# Side-chain substitutions in an antibody Fv modelled against a DUF3887 protein

A tryptophan on a β-strand is the most distinctive residue of this site on the DUF3887 domain-containing protein from Methanolinea sp. SDB. All structures and binding effects described here are computed, not measured, and may be mistaken.

Target sequence: MIAFADPVTDNLMQGFSENNYTLYSRDFSVQMREGLDESVFEENRAMILSKIGPYVSRGDPVVTESGEYLIVRYPGEFVQEKDVEIRVVFRKGDDSHQVYGLWFNSPKLRS

Starting Fv: VH: EVQLQESGPSLVKPSQTLSLTCSVTGDSITRNYWSWIRKFPGNKLEYMGYINYSGKADYHPSLKSRISITRDTSKNQYYLQLNSVTTEDTATYYCASDAGDVWGAGTTVTVSS VL: DIVLTQSPATLSVTPGDSVSLSCRASQSVQLFLHWYQQKSHESPRLLIKYATSLESGIPSRFSGSGSGTDFTLSINSVETEDFGMYFCQQDFMLLQTFGGGTKLEIK

In silico complex, binder last:
Amino acid sequence: MIAFADPVTDNLMQGFSENNYTLYSRDFSVQMREGLDESVFEENRAMILSKIGPYVSRGDPVVTESGEYLIVRYPGEFVQEKDVEIRVVFRKGDDSHQVYGLWFNSPKLRS
Amino acid sequence: EVQLQESGPSLVKPSQTLSLTCSVTGDSITRNYWSWIRKFPGNKLEYMGYINYSGKADYHPSLKSRISITRDTSKNQYYLQLNSVTTEDTATYYCASDAGDVWGAGTTVTVSS
Amino acid sequence: DIVLTQSPATLSVTPGDSVSLSCRASQSVQLFLHWYQQKSHESPRLLIKYATSLESGIPSRFSGSGSGTDFTLSINSVETEDFGMYFCQQDFMLLQTFGGGTKLEIK
């Protein structure tokens, strides 16, 4: 339904896997980059790896609209946890397909 | 249009199990996240947990030992089970969509002997 | 857990006043901060999604601002139907949390 979301998400997950902030943040909006700079990325990545291990793959997304935003949720597989939500937020009508929000969520990440 | 409706008992005795049903119309329960939220006397809201589109549930840590959220896709319903209730579980219980744009009307449950 | 602290707890105003309600998160929630109104005997009503996006059917006198940790809901020229409870809520993590609420009441 949103053809651009899959490639954007695959790119940022490649950056996550490779510990490559430049690749990870390629499509970040200005607001997103200010809140999730390289040091925050490294801290978040280390925490995620320690709790659920490396990224493996994703499934097909569920897409919902909320106001001016498109919320794309992927089921993600990590080595130590199979049902991780990868949530990516885009803005309607943004032809540059910038990312306005990104988070990984699961029971193990919260414990 | 998506609609949610809670059903279940209005009175439960301490130490018993509270069981509630949320009936969903206008969307398939398998296409979204669905949650239970409760509002205590005094207007405090507590997120209790969710069930995702694959049937996996997760819970607030304070409830984890006694809560269960399940579903029946053939009935398009999802359920709350809260074991070993005390008077502190007296609240209005809501079912809601993940985005928070759709809520049931709420059902008030009193835990009393 | 992410704690949302709302202030003030109670705000007493006269219709026509303009007000601002604060929500502070214990850690960054990016734009994943939402505002609800709840009147007596009603279900919560979503007003603002993702900090700033006004939901369909919500009057334009409501607006939201902020990102990260500090968020504000503003009501320009309060009307009598606006009195009630206001909650912020984060869903940055799937396990959502709510603020303690601000009661908007008639002076």
């Amino acid at each position: 339904m949103i053809a651009f979301a899959d490639p954007v998400t695959d790119n940022l997950m490649q950056g996550f896997s490779e510990n490559n902030y430049t690749l990870y943040s390629r499509d970040f909006s200005v607001q997103m980059r200010e809140g999730l700079d390289e040091s925050v990325f490294e801290e978040n990545r280390a925490m995620i790896l320690s709790k659920i291990g490396p990224y493996v793959s994703r499934g097909d997304p569920v897409v919902t609209e909320s106001g001016e935003y498109l919320i794309v949720r992927y089921p993600g597989e990590f080595v130590q946890e199979k049902d991780v939500e990868i949530r990516v937020v885009f803005r309607k009508g943004d032809d540059s397909h910038q990312v306005y929000g990104l988070w990984f969520n699961s029971p193990k990440l919260r414990s | 249009e998506v609609q949610l409706q809670e059903s279940g008992p209005s009175l439960v005795k301490p130490s018993q199990t509270l069981s509630l049903t949320c009936s969903v119309t206008g969307d398939s329960i398998t296409r979204n996240y669905w949650s239970w939220i409760r509002k205590f006397p005094g207007n405090k809201l507590e997120y209790m947990g969710y069930i995702n589109y694959s049937g996996k549930a997760d819970y607030h840590p304070s409830l984890k030992s006694r809560i269960s959220i399940t579903r029946d896709t053939s009935k398009n319903q999802y359920y709350l089970q809260l074991n070993s209730v005390t008077t502190e579980d007296t609240a209005t219980y809501y079912c809601a969509s993940d985005a928070g744009d759709v809520w049931g009307a709420g059902t008030t449950v009193t835990v009393s002997s | 857990d992410i704690v949302l602290t709302q202030s003030p707890a109670t705000l007493s105003v006269t219709p026509g006043d303009s007000v601002s309600l604060s929500c502070r998160a214990s850690q960054s929630v990016q734009l994943f901060l939402h505002w609800y109104q709840q009147k007596s005997h009603e279900s919560p009503r979503l007003l603002i999604k993702y900090a700033t996006s006004l939901e369909s059917g919500i009057p334009s006198r409501f607006s939201g601002s902020g990102s990260g940790t500090d968020f504000t809901l503003s009501i320009n020229s309060v009307e009598t139907e606006d009195f009630g409870m206001y909650f912020c809520q984060q869903d940055f993590m799937l396990l959502q949390t709510f603020g303690g609420g601000t009661k908007l009441e008639i002076k």

Numbering is sequential along each chain. Binder residues are marked VH or VL, and unmarked residues belong to the target. The tryptophan, Trp103, initially lies against VL Phe92 and VL Met93, while Arg87 forms a salt bridge with VL Asp91. Each variant is compared with the parent, the best design up to that point.

## 1. VH Tyr53Leu + VL Leu95Arg

The variant is predicted to bind worse. In the parent, VH Tyr53 grazes Pro75 and VL Leu95 rests against Arg110. An arginine facing Arg110 could be repelled, but the variant cannot be placed reliably, and neither substitution is tested alone.

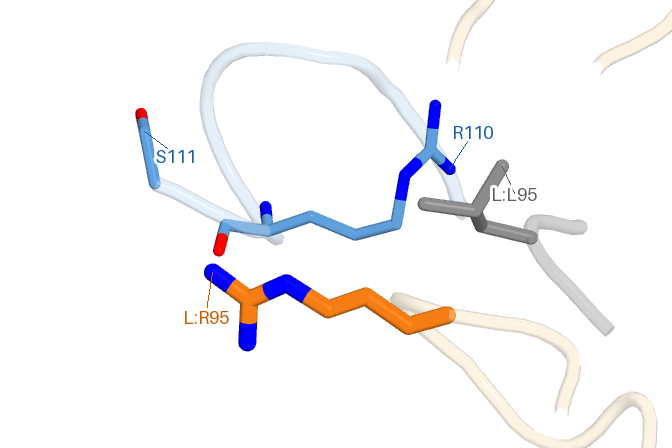
VL Leu95Arg, laid onto the parent's pose near Arg110 and Ser111, with the old side chain gray, the new one orange and target residues blue. Only one of the repeated predictions is pictured each time, with dashes for its possible hydrogen bonds; the text counts only contacts that most of the models share.

## 2. VL Ser56Arg

Computed binding is essentially unchanged. The serine in CDR-L2 has no consistent contact, and the arginine lands near the like charge of Lys92. Elsewhere, VL Gln30 loses its hydrogen bond to the Leu102 backbone but reaches Leu36, VL Phe32 trades Arg87 for Leu102, and VL Leu31 leaves Tyr100. The parent stands.

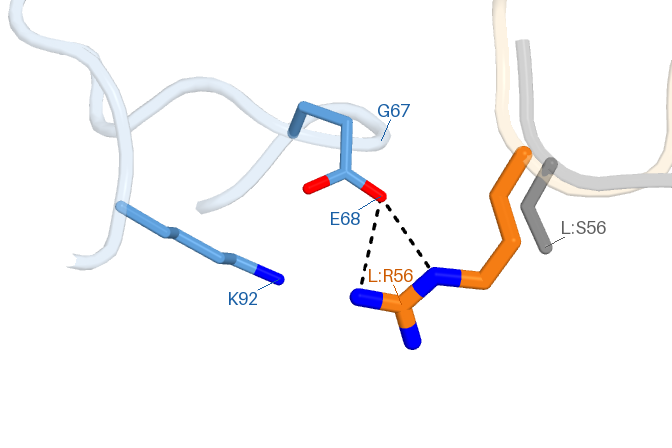
VL Ser56Arg near Gly67, Glu68 and Lys92, with the parent laid onto the new pose.

## 3. VH Asp58Phe + VL Ser53Thr

This pair is expected to reduce affinity. VH Asp58 lies against Pro107 and forms a salt bridge with Arg110, which phenylalanine cannot do. VL Ser53 touches Tyr69 and hydrogen-bonds to Glu68; threonine keeps the hydroxyl but adds a methyl group. With no dependable pose for the variant, either change could be responsible.

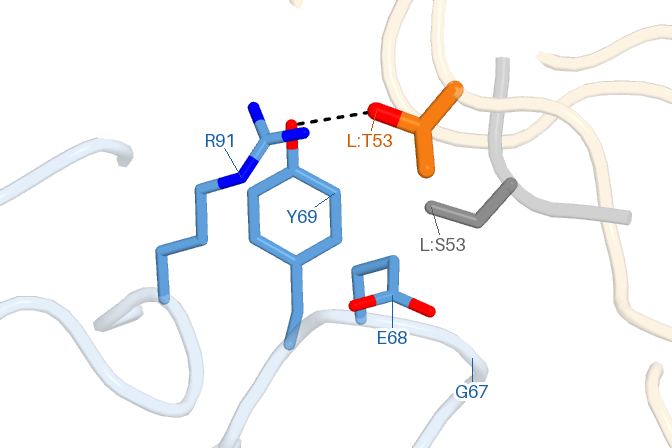
VL Ser53Thr with Gly67, Glu68, Tyr69 and Arg91.

## 4. VL Phe92Tyr + VL Met93Ile

The result is a poorer predicted binder. Both original CDR-L3 residues contact Trp103, and the methionine also reaches Arg110. A longer aromatic side chain beside a rigid, branched one may fit the indole less well, although the variant's placement is too uncertain to confirm this.

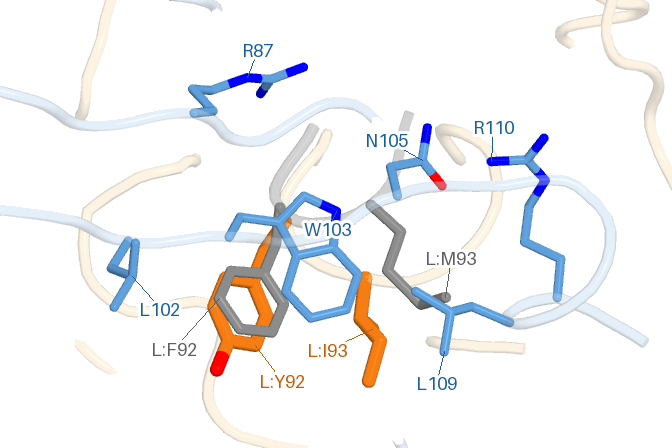
VL Phe92Tyr and VL Met93Ile amid Arg87, Trp103, Asn105 and Arg110.

## 5. VH Arg31Tyr + VL Thr52Ile

Computed binding goes down. VH Arg31 only brushes Val62, and VL Thr52 is similarly marginal to Glu68 and Tyr69. Both replacements are more hydrophobic, and the variant settles into no clear pose. Such light contacts do not explain the loss.

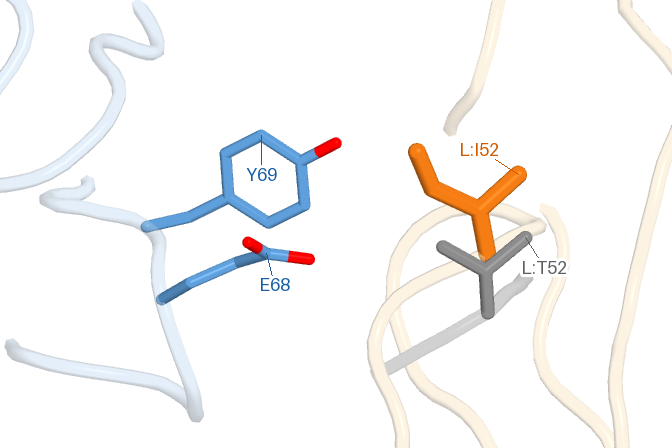
VL Thr52Ile beside Glu68 and Tyr69.

## 6. VL Tyr50Gln

Predicted binding is far worse. The CDR-L2 tyrosine covers Ser66, Tyr69 and Ile71, a partly hydrophobic strand surface suited to a broad ring. Flexible, polar glutamine probably cannot replace that cover, and the complex is no longer well defined.

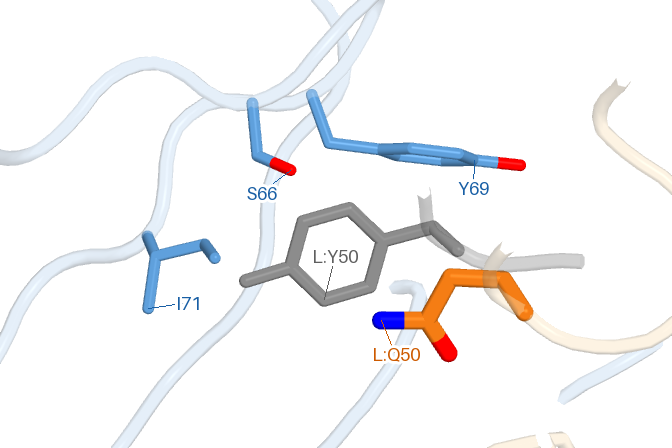
VL Tyr50Gln with Ser66, Tyr69 and Ile71.

## 7. VL Gln30Tyr

This substitution is expected to reduce affinity sharply. The CDR-L1 glutamine sits against helical Met32 and hydrogen-bonds to the Leu102 backbone. Tyrosine lacks the amide and may be too bulky between helix and strand, though no trustworthy pose is available to show it.

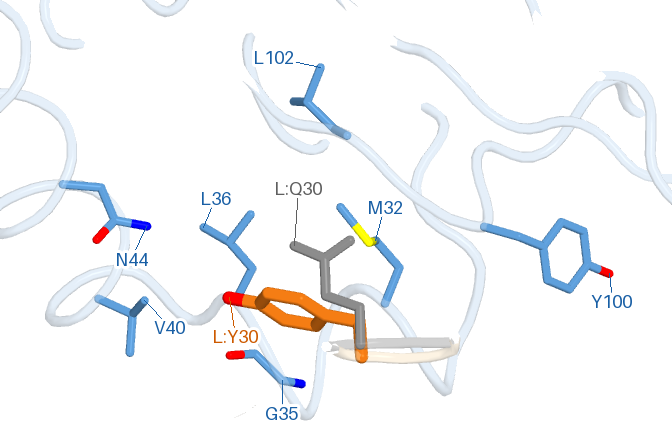
VL Gln30Tyr, laid onto the parent's pose near Met32, Leu36, Tyr100 and Leu102.

## 8. VH Asp98Leu

The variant is a much poorer predicted binder. This CDR-H3 aspartate has no persistent target contact in the parent, and the leucine variant cannot be positioned with confidence. Direct contacts offer no explanation, but the negative charge may complement nearby Arg73 and Arg87 or help shape the loop.

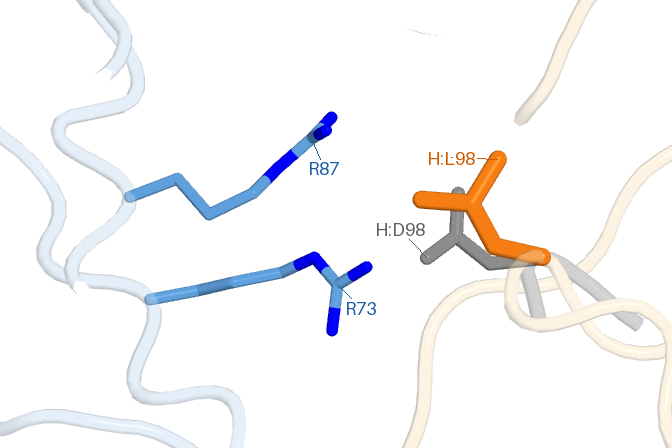
VH Asp98Leu with Arg73 and Arg87.

## 9. VH Arg31Leu

Predicted affinity stays about the same. The arginine's faint contact with Val62 disappears and leucine finds no regular partner, suggesting that this CDR-H1 position contributes little. New hydrogen bonds link VH Tyr50 to Asn105 and VL Ser28 to the Gly35 backbone, and VL Phe32 reaches Trp103, without net benefit. The starting Fv remains the parent.

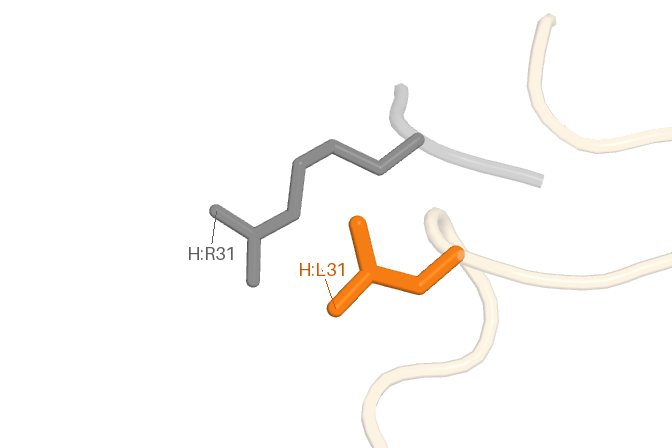
VH Arg31Leu, with no target residue close enough to be drawn.

## 10. VL Phe92Ala + VL Leu94Asn

The variant is predicted to bind better and becomes the parent. Where the phenylalanine simply lay against Trp103, VL Ala92 keeps that contact and hydrogen-bonds through its backbone to Arg87, Trp103 and Asn105. VL Asn94 retains the leucine's contact with Asn105, adds a backbone hydrogen bond to it, and also bonds to Glu85 and Arg87. VL Gln30 now meets Trp103, while VL Ser53 loses its packing against Glu68.

Less bulk may let CDR-L3 approach these polar groups, which suit an amide better than a hydrocarbon. The credit cannot be divided between the substitutions.

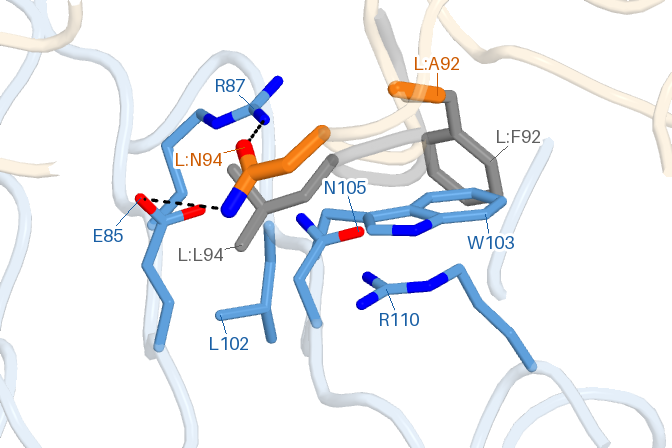
VL Phe92Ala and VL Leu94Asn with Glu85, Arg87, Trp103 and Asn105.

## 11. VL Ser56Arg

On this parent, computed binding goes up, and the substitution is carried forward. The serine had no stable partner, whereas the arginine forms a salt bridge with Glu68 in a target loop. The pose also shifts: VH Asn32 gains contact with Thr64 and a hydrogen bond to the Glu65 backbone, and VH Asp101 bonds to the Gly67 backbone. VH Asp58 loses its salt bridge with Arg110, VL Leu31 leaves Tyr100, and VL Tyr50 leaves Ser66.

The same substitution was neutral in variant 2, where it lay near Lys92, so its value appears to depend on the surrounding design and pose.

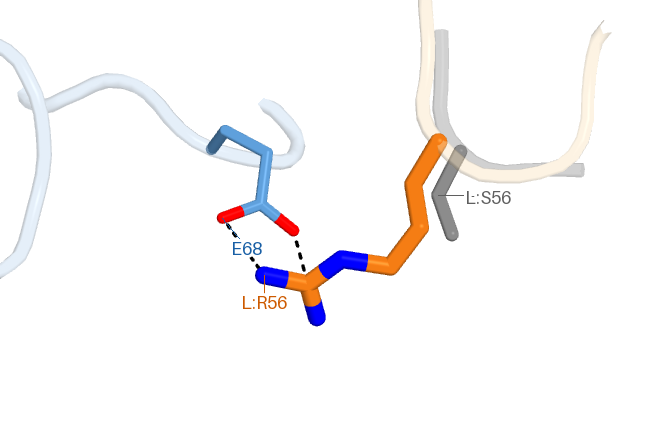
VL Ser56Arg and Glu68, with the parent laid onto the new pose.

## 12. VH Lys56His + VL Thr52His

Together these are expected to enhance affinity, and both enter the parent. VL Thr52 only skimmed helical Gln31, whereas the larger, polar histidine ring rests against it. Neither residue at VH position 56 holds a steady contact. The VL change is the more visible explanation, but removing the lysine's charge could also matter.

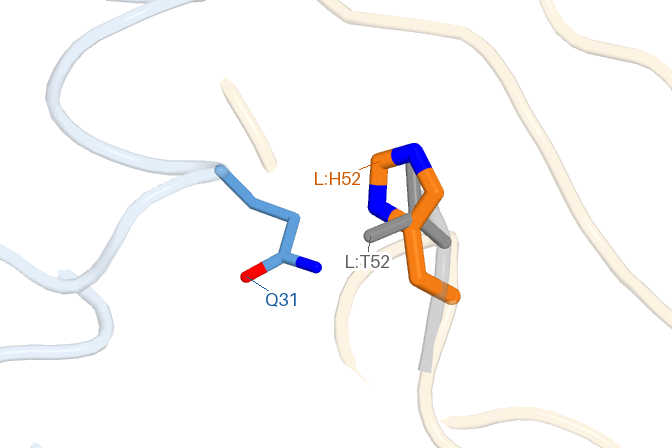
VL Thr52His beside target Gln31.

## 13. VL Gln30Ala + VL Met93Gln

Computed binding goes down steeply. Both original residues lie against Trp103. VL Ala30 touches Leu36 instead, and VL Gln93 makes only glancing contact with Asn44, Met47 and Trp103. Shortening one side chain and making the other polar plausibly leaves the indole poorly covered. The parent is retained.

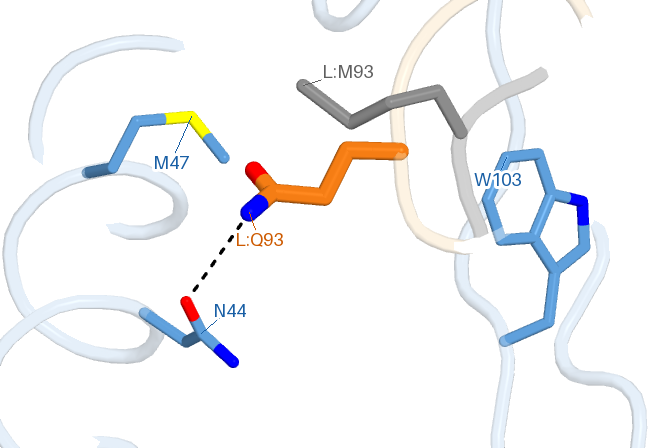
VL Met93Gln with Asn44, Met47 and Trp103, the parent laid onto the new pose.

## 14. VL Gln30Ala

Alone, this substitution is also predicted to bind far worse. Alanine probably cannot span the glutamine's distance to Trp103, and the pose becomes uncertain. It could account for the preceding loss, leaving the effect of VL Met93Gln unknown. Since tyrosine also fared badly, this position seems to favor glutamine's intermediate size, flexibility or amide.

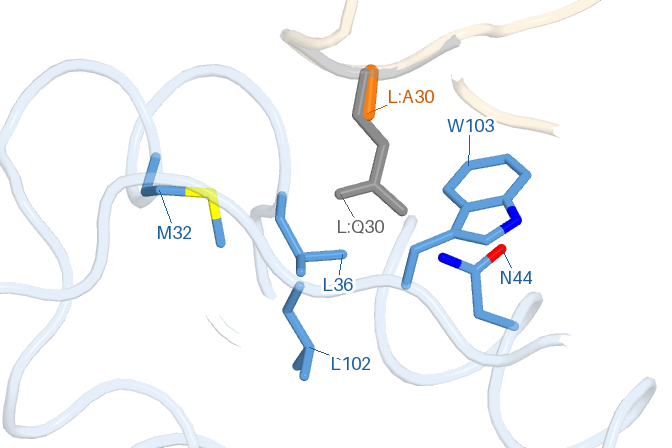
VL Gln30Ala, laid onto the parent's pose near Met32, Leu36, Leu102 and Trp103.

## 15. VL Leu31His

A large drop in affinity is predicted. The CDR-L1 leucine nestles against Gln31 and Met32 on the target helix. A flat, polar imidazole probably matches the methionine less well, but the variant gives no reliable pose to check.

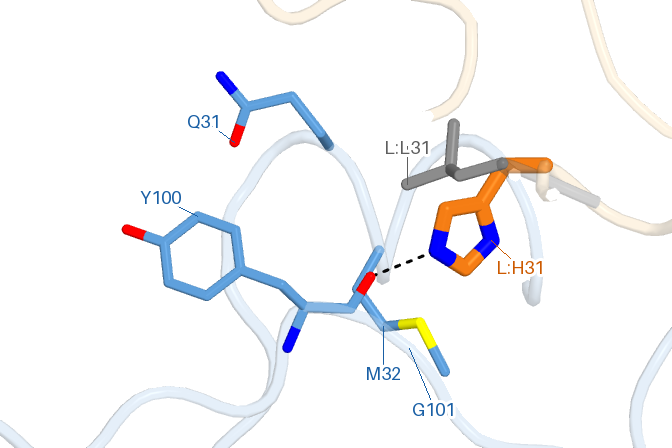
VL Leu31His with target Gln31, Met32, Tyr100 and Gly101.

## The resulting design

Variant 12 is the best overall and is a far better predicted binder than the starting Fv, with a confidently modelled interface. It carries VH Lys56His + VL Thr52His + VL Ser56Arg + VL Phe92Ala + VL Leu94Asn.

Final Fv: VH: EVQLQESGPSLVKPSQTLSLTCSVTGDSITRNYWSWIRKFPGNKLEYMGYINYSGHADYHPSLKSRISITRDTSKNQYYLQLNSVTTEDTATYYCASDAGDVWGAGTTVTVSS VL: DIVLTQSPATLSVTPGDSVSLSCRASQSVQLFLHWYQQKSHESPRLLIKYAHSLERGIPSRFSGSGSGTDFTLSINSVETEDFGMYFCQQDAMNLQTFGGGTKLEIK

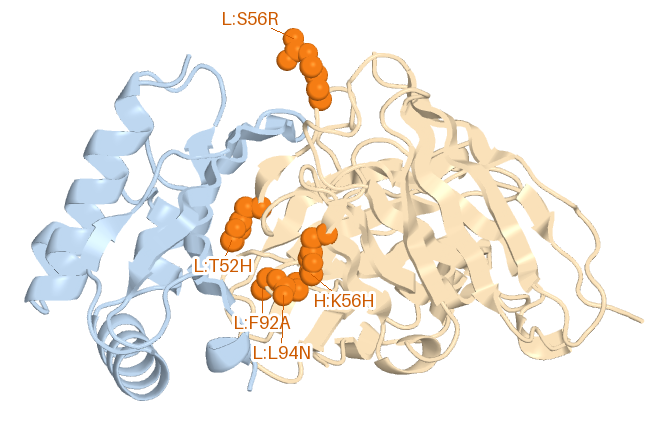
The final complex, with the target pale blue, the binder pale orange and side chains that differ from the start as orange spheres.

## What the target favors

The predictions favor an interface carried mainly by VL and centered on Trp103 and Arg87. VL Gln30, VL Ala92 and VL Met93 surround the tryptophan, while the backbones of VL Asp91 and VL Ala92 hydrogen-bond to the arginine. Aromatic rings suit the strand surface: VL Phe32 spans Arg87, Val89 and Gly101 to Trp103, and VL Tyr50 covers Tyr69 and Val89. The helix is met by aliphatic VL Leu31 and by VL His52. VH Asp98 ultimately forms a salt bridge with Arg73, supporting an acidic residue there.

A small residue at VL 92 paired with a polar one at VL 94 is favored, as is arginine at VL 56 in that background. However, the contacts first made by VL Asn94 and VL Arg56 are not among those of the final model, so those particular bonds are less certain.

The clearest predicted penalties come from replacing VL Gln30 with a much larger or smaller side chain, putting polar residues in place of VL Leu31 or VL Tyr50, and exchanging VH Asp98 for a hydrophobic residue.